Scientist: How does this 68-residue minibinder sit on its target, 2-phospho-L-lactate guanylyltransferase from Actinomycetota?

Target: MTAFMRDRIALVPLKSFATAKQRLRAHLSDGATAQLVEELALGVLVACRPLTTWIVTDDEDIEEFAALHGLTAFRPSHQGLNEGVSEAYLKASEQFAHVVIIHADLAQPENLGLFEFGDSISLFTDHLGLGSNVLALPTGMDFKFQYGPDSANCHIAESRRQGIEPHVIKDSPWRFDIDSPEDLPAT

Starting design: MTEEEAEKRQAELFEIFLKHAKKGKTEKFVKESEEFIKTVKKQGIELVYFSFLKILARIARREQEARQ

Predicted complex (target, then binder):
């Protein structure tokens, strides 16, 4: 336990609070939606404790948010989610043996920082097996991050290209994220 | 309240929000969700979407108060 916690960093990509999902904006003002997205992200960030955590962002408002909460922001030099994650991963390799990359909109983010991810590659997908809600891997690889449509399959294939069979978990508590009204429980 | 009853009630609260929020009518959602949140906390019931419900209720109340 203690060796993993000292040797692992959490990376939480955040692109913009202002461009949050359009379907939610049909039910809230733009300001309220941005605040909702911000508070969901804070829930994930708090749940990452006690791991060292970097918010991966090039958005000045998110950097301000990080400073307000005493959190470290990592600002990539290149635009794009995958480019930013790749830069943060490379920088993390200077100090950490492992990373865990975590979506900022998990419905139930509890225990992220306390979980034993192991020394290999673990992929915690969304409940449909399509997204990469939590991805844990060692540093020092030439790993191609491919967040976006069908990212779970892309990351499984990339793990295999690196010669590692990933542990794929579809039924974790982290399988639910909040992106649209359809994600909410129904009667 | 049982865990099953709480899950059903939470789903009803989300339906109330989705049905009425487009029209700016969030008062029922805010009042009922705040009451529900107190009960769930007191009883220690765990719900997957509880954190989201709490955030949504707080934001909806803030918007309601800003219109006054």
């Amino acid at each position: 336990m203690t060796a993993f916690m000292r040797d692992r960093i959490a990376l939480v990509p955040l692109k913009s609070f202002a461009t949050a999902k359009q379907r939610l904006r049909a039910h809230l003002s733009d300001g309220a939606t941005a605040q909702l997205v911000e508070e969901l992200a804070l829930g994930v960030l708090v749940a990452c404790r006690p791991l060292t955590t970097w918010i991966v962002t090039d958005d000045e408002d998110i950097e301000e948010f990080a400073a307000l909460h005493g959190l470290t922001a990592f600002r990539p030099s290149h635009q794009g989610l995958n480019e930013g994650v790749s830069e943060a991963y490379l920088k993390a390799s200077e100090q950490f043996a492992h990373v865990v990359i975590i979506h900022a909109d998990l419905a139930q983010p509890e225990n992220l920082g306390l979980f034993e991810f192991g020394d290999s590659i673990s992929l915690f997908t969304d409940h449909l097996g399509l997204g990469s809600n939590v991805l844990a891997l060692p540093t020092g690889m030439d790993f191609k991050f491919q967040y976006g449509p069908d990212s779970a399959n892309c990351h499984i294939a990339e793990s295999r290209r690196q010669g590692i069979e990933p542990h794929v978990i579809k039924d974790s508590p982290w399988r639910f994220d909040i992106d649209s009204p359809e994600d909410l429980p129904a009667t | 309240m049982t865990e099953e009853e709480a899950e059903k009630r939470q789903a009803e609260l989300f339906e109330i929000f989705l049905k009425h929020a487009k029209k700016g009518k969030t008062e029922k959602f805010v009042k009922e969700s705040e009451e529900f949140i107190k009960t769930v906390k007191k009883q220690g019931i765990e719900l997957v979407y509880f954190s989201f419900l709490k955030i949504l209720a707080r934001i909806a109340r803030r918007e309601q108060e800003a219109r006054q």

Colleague: Every structure and outcome here is computed, with no binding measurements involved. The binder's first helix lies against target His27, Leu28, Pro181 and residues 184 to 187. A binder loop sets Tyr49 against target Phe176 and Ile178. The third helix places binder Phe52 among target Leu36, Leu40, Ile178 and Leu184, while binder Arg58 forms a salt bridge with target Glu39. This design is our first reference.

Scientist: Is it true or false that L18F with V48F binds more poorly?

Colleague: True, predicted binding is far weaker. Binder Leu18 rests on target His27 and Pro181, and binder Val48 on target Gln108 and Phe176. The variant has no reliable placement, so crowding by either ring is only a guess.

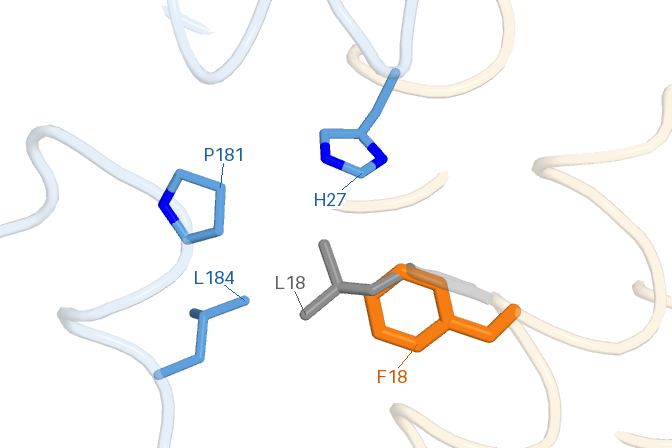
L18F laid onto the reference pose, with the old side chain gray, the new one orange, and target His27, Pro181 and Leu184 blue. The close-ups each come from a single predicted structure, whose polar contacts are dashed; the description keeps to bonds found in a majority of the models.

Scientist: Would F17W with I59V bind any differently?

Colleague: Yes, it is predicted to bind more strongly, and becomes the reference. Binder Trp17 keeps target His27 and Leu28, perhaps covering them better with its broader ring. In the third helix, Val59 retains target Ala32 and Gln35 but gives up Leu36. Binder Lys22 also gains target Ala26. Neither replacement can be credited separately.

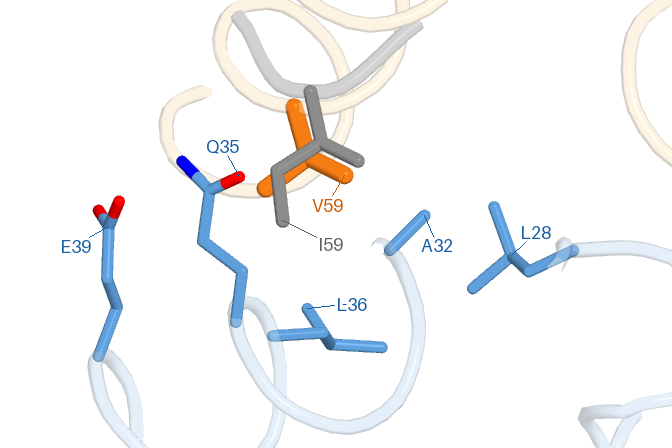
I59V beside target Ala32, Gln35 and Leu36.

Scientist: Summarise what F14V with F52M does to binding.

Colleague: Predicted binding is greatly reduced. Binder Phe14 lies on target Leu184 and Pro185, and binder Phe52 occupies the leucine-rich patch. Removing both rings plausibly sacrifices nonpolar packing, though the variant's position is too uncertain to show what is lost.

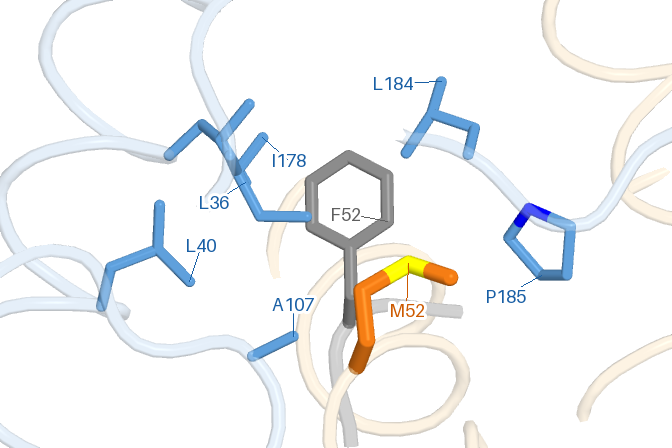
F52M among target Leu36, Leu40, Ile178 and Leu184.

Scientist: Would I55H with R62L bind better or worse?

Colleague: Worse than the reference, by prediction. Binder Ile55 touches target Leu36, Glu39 and Leu40, whereas histidine hydrogen-bonds to Glu39 and leaves the leucines. Binder Arg62 meets target Gln35 and pairs with Glu39, whereas leucine only grazes Gln35. The new hydrogen bond apparently cannot repay the lost packing and salt bridge.

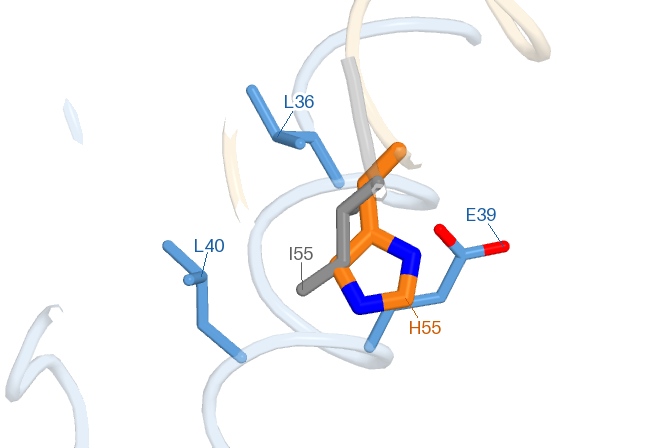
I55H beside target Leu36, Glu39 and Leu40.

Scientist: Does K8E with L18E bind more poorly, or is that mistaken?

Colleague: It is predicted to bind far more poorly. Binder Lys8 only brushes target Thr187, while binder Leu18 sits against target His27 and Pro181. Burying a carboxylate there could be costly, but no dependable pose emerges to support that explanation.

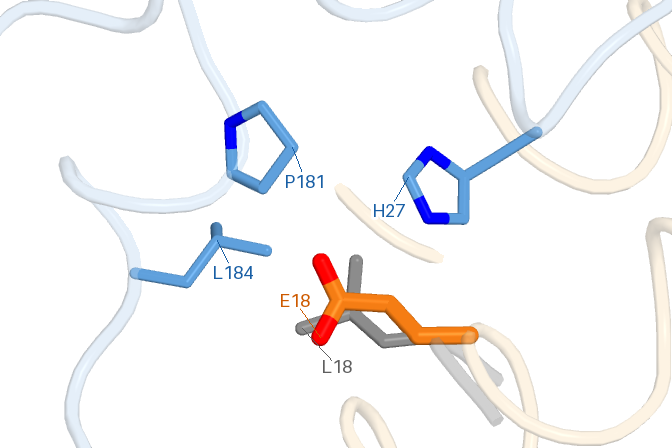
L18E laid onto the reference pose near target His27, Pro181 and Leu184.

Scientist: Would F52E with I55S change binding?

Colleague: Yes, it is expected to be much weaker. Binder Phe52 and Ile55 together cover target Leu36 and Leu40. The variant cannot be placed confidently, and a charge plus a small polar group would presumably match that greasy surface badly.

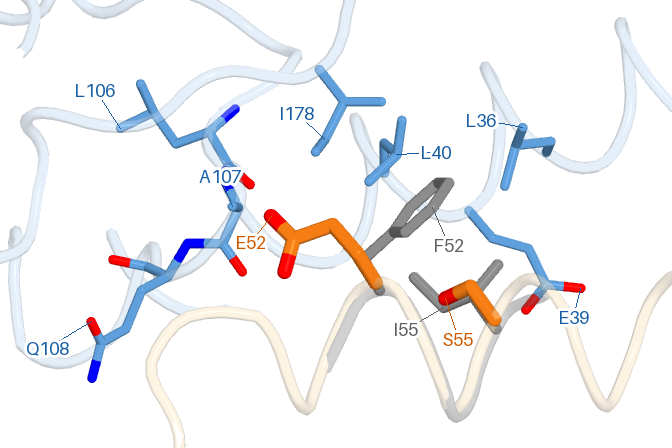
F52E and I55S laid onto the reference pose near target Leu36, Glu39, Leu40 and Ile178.

Scientist: Sum up the effect of R62K with E63F.

Colleague: Predicted binding is essentially unaltered, so the reference stays. Binder Lys62 trades the salt bridge with target Glu39 for a hydrogen bond to Gln35. Binder Phe63 keeps target Ala32 but loses the hydrogen bond to Ser29. This end of the third helix seems tolerant, unless the effects cancel.

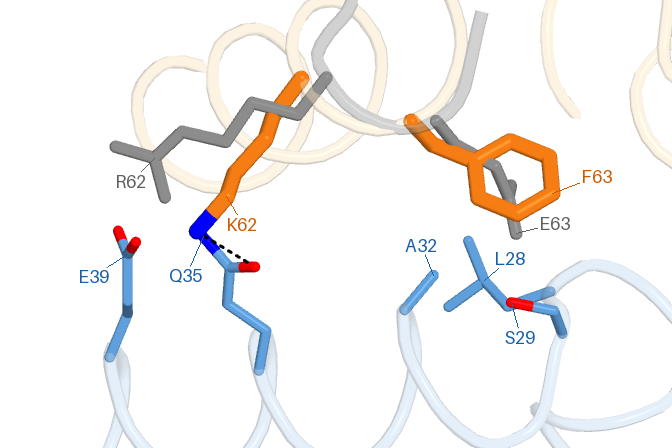
R62K and E63F near target Ser29, Ala32, Gln35 and Glu39.

Scientist: Is K41E with A60L better or worse?

Colleague: Far better in the predictions, and it becomes the reference. Binder Ala60 has no lasting contact, but leucine reaches target Leu28, and binder Leu56 now joins it there. Binder Arg62 leaves target Gln35. The added nonpolar packing is a plausible cause, although position 41, in the binder's second helix, could contribute despite having no steady contact before or after.

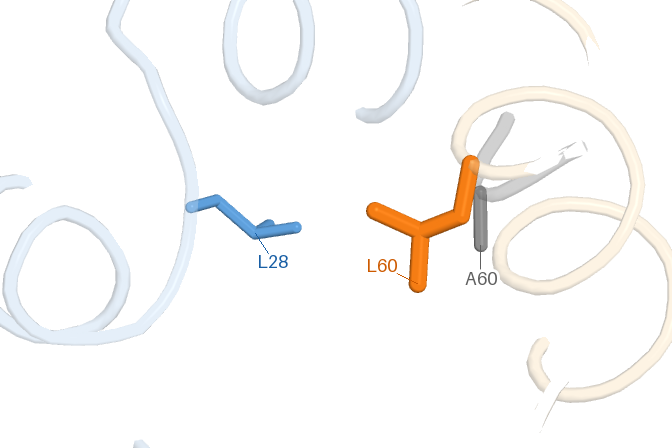
A60L beside target Leu28.

Scientist: Would you agree or disagree that T39I with V48N binds more poorly?

Colleague: Disagree, as predicted binding is comparable, and the reference stands. Binder position 39 makes no lasting contact either way, and binder Asn48 touches target Phe176 as valine does. The backbone of binder Phe50 and Ser51 gains hydrogen bonds to target Gln108, and binder Leu18 reaches target Leu184, without evident benefit.

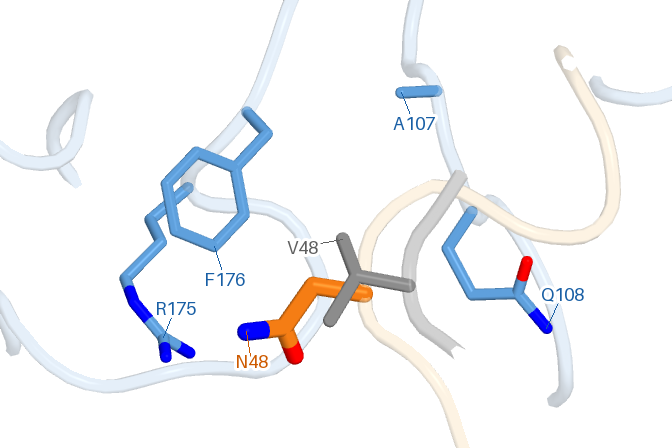
V48N near target Gln108 and Phe176.

Scientist: Would A11L with K22R make any difference?

Colleague: Yes, modelled binding is weaker. Binder Leu11 still meets target Pro185, Ala186 and Thr187, and binder Arg22 still meets target Ala26 and His27. However, binder Glu12 loses target Thr187, and binder Phe52 loses target Leu40. Extra bulk on the first helix may shift how the binder sits.

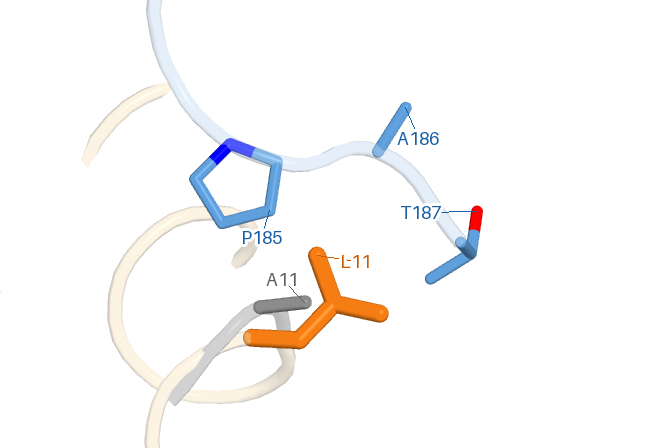
A11L against target Pro185, Ala186 and Thr187.

Scientist: What is the consequence of A21L with Y49F?

Colleague: Reduced predicted binding. Binder Ala21 touches target His27, but leucine does not. Binder Lys22 also loses target Ala26 and His27, and binder Leu56 loses target Leu28. Binder Phe49 keeps the tyrosine's packing but, lacking the hydroxyl, drops its hydrogen bond to the backbone of target Asp183. Binder Phe52 gains packing and a backbone hydrogen bond with target Ala107, apparently too little to compensate.

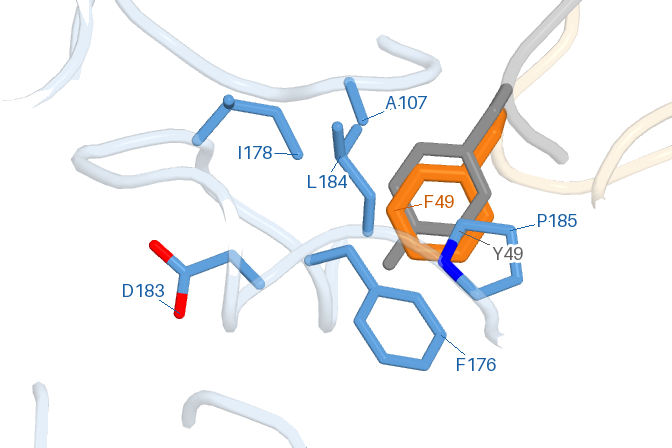
Y49F among target Phe176, Ile178, Asp183 and Pro185.

Scientist: Would A11R with L18M fare better or worse?

Colleague: Worse, as computed. Binder Arg11 keeps target Pro185 and Thr187 but loses Ala186, and binder Glu12 leaves target Thr187. Binder Met18 preserves the leucine's contacts. Both variants that enlarge Ala11 lose that Glu12 contact, suggesting limited room, though neither isolates the replacement.

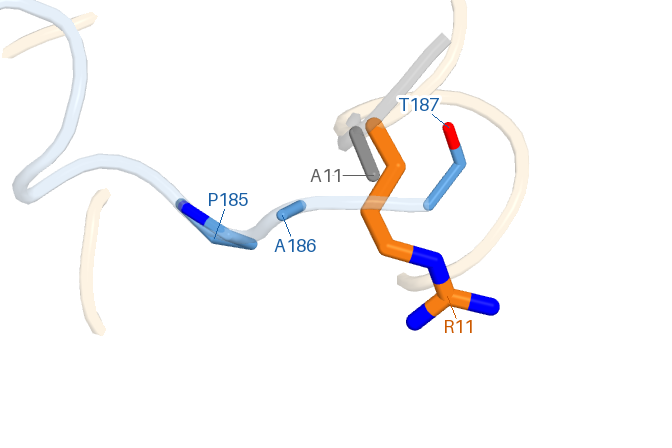
A11R beside target Pro185, Ala186 and Thr187.

Scientist: True or false: F14M with I55R binds more poorly?

Colleague: True, by a large predicted margin. Binder Met14 retains target Leu184 and Pro185. Binder Arg55 loses target Leu36, keeps Leu40, and gains a salt bridge to Glu39 and a hydrogen bond to its backbone. Binder Leu56 and Val59 pick up target Leu36, and binder Leu18 gains target Leu184. These contacts do not explain so large a drop.

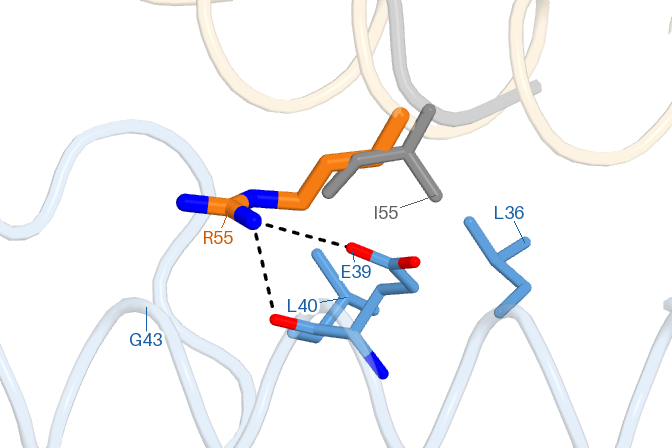
I55R beside target Leu36, Glu39 and Leu40.

Scientist: Would K8E with F52Y bind any differently?

Colleague: Yes, more weakly in the predictions. Binder position 8 still only skims target Thr187, and binder Tyr52 has the same partners as phenylalanine, so the contacts offer no explanation. A hydroxyl in the nonpolar patch might be costly, as might added negative charge near an acidic target.

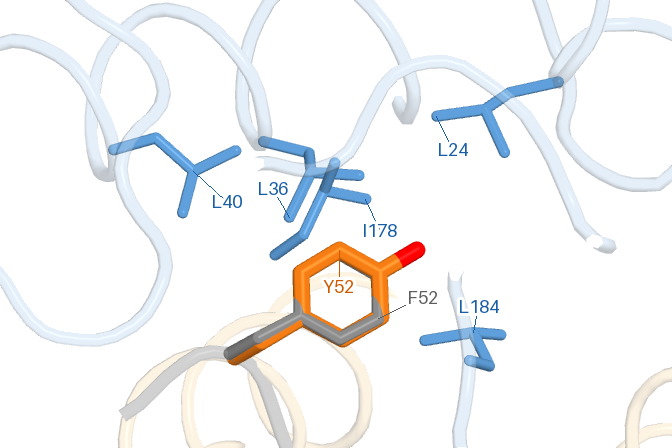
F52Y among target Leu24, Leu36, Leu40, Ile178 and Leu184.

Scientist: Summarise the effect of Y49F with L60V.

Colleague: Computed binding is about the same, and the reference stays. Binder Phe49 loses the hydrogen bond to target Asp183 and contact with Leu184, and binder Val60 scarcely reaches target Leu28. Gains may offset this, as binder Leu18 meets target Leu184 and the backbone of binder Phe50 and Ser51 bonds to target Gln108. Neither the hydroxyl nor a full leucine seems essential, which points tentatively to A21L in the earlier Y49F variant.

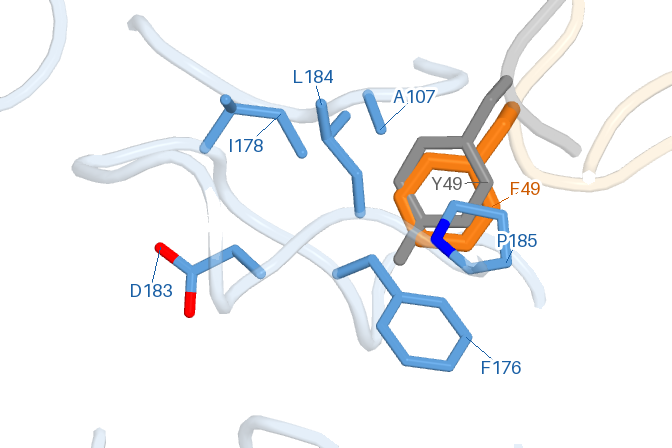
Y49F near target Phe176, Ile178, Asp183 and Leu184.

Scientist: Would L18I with F52W bind better or worse?

Colleague: Better, by prediction, making it the reference. Binder Ile18 keeps target His27 and Pro181. Binder Trp52 holds the phenylalanine's partners and adds target Leu24 and Ala107, while binder Tyr49 gives up target Ala107 and its hydrogen bond to Asp183. The larger ring probably fills the patch more completely, though L18I may contribute.

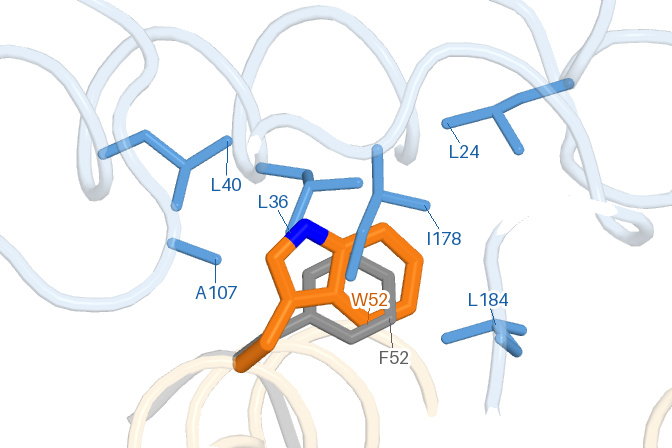
F52W among target Leu24, Leu36, Leu40, Ala107, Ile178 and Leu184.

Scientist: Which design is best overall?

Colleague: That one, carrying F17W, L18I, K41E, F52W, I59V and A60L. Its interface is confidently modelled, and its predicted binding is far better than the start's.

Final design: MTEEEAEKRQAELFEIWIKHAKKGKTEKFVKESEEFIKTVEKQGIELVYFSWLKILARVLRREQEARQ

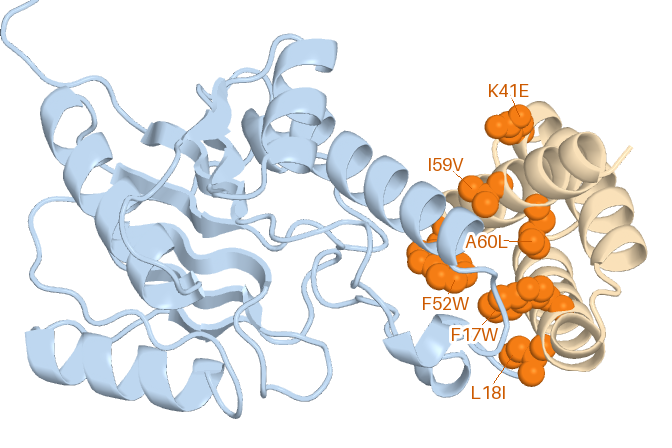
The final complex, with the target pale blue, the binder pale orange and the side chains that differ from the start as orange spheres.

Scientist: So what does this target want from a binder?

Colleague: The predictions favor broad nonpolar packing, though paired replacements make each preference an inference. At the centre, they favor tryptophan at binder position 52 and isoleucine at 55, over target Leu36 and Leu40. Binder Trp17, Ile18, Leu56 and Leu60 cover the target's His27 and Leu28 loop, while rings at binder positions 14 and 49 lie against target Pro185. At the edge, binder Arg58 and Arg62 pair with target Glu39, and binder Glu15 hydrogen-bonds to target Thr187.

On the binder, the predictions argue against enlarging Ala11 or Ala21, removing the ring at 14, placing charge at 18 or 52, adding a hydroxyl at 52, making 55 polar, or putting phenylalanine at both 18 and 48. Extra polar contacts generally appear a poor exchange for close packing on the target's leucines.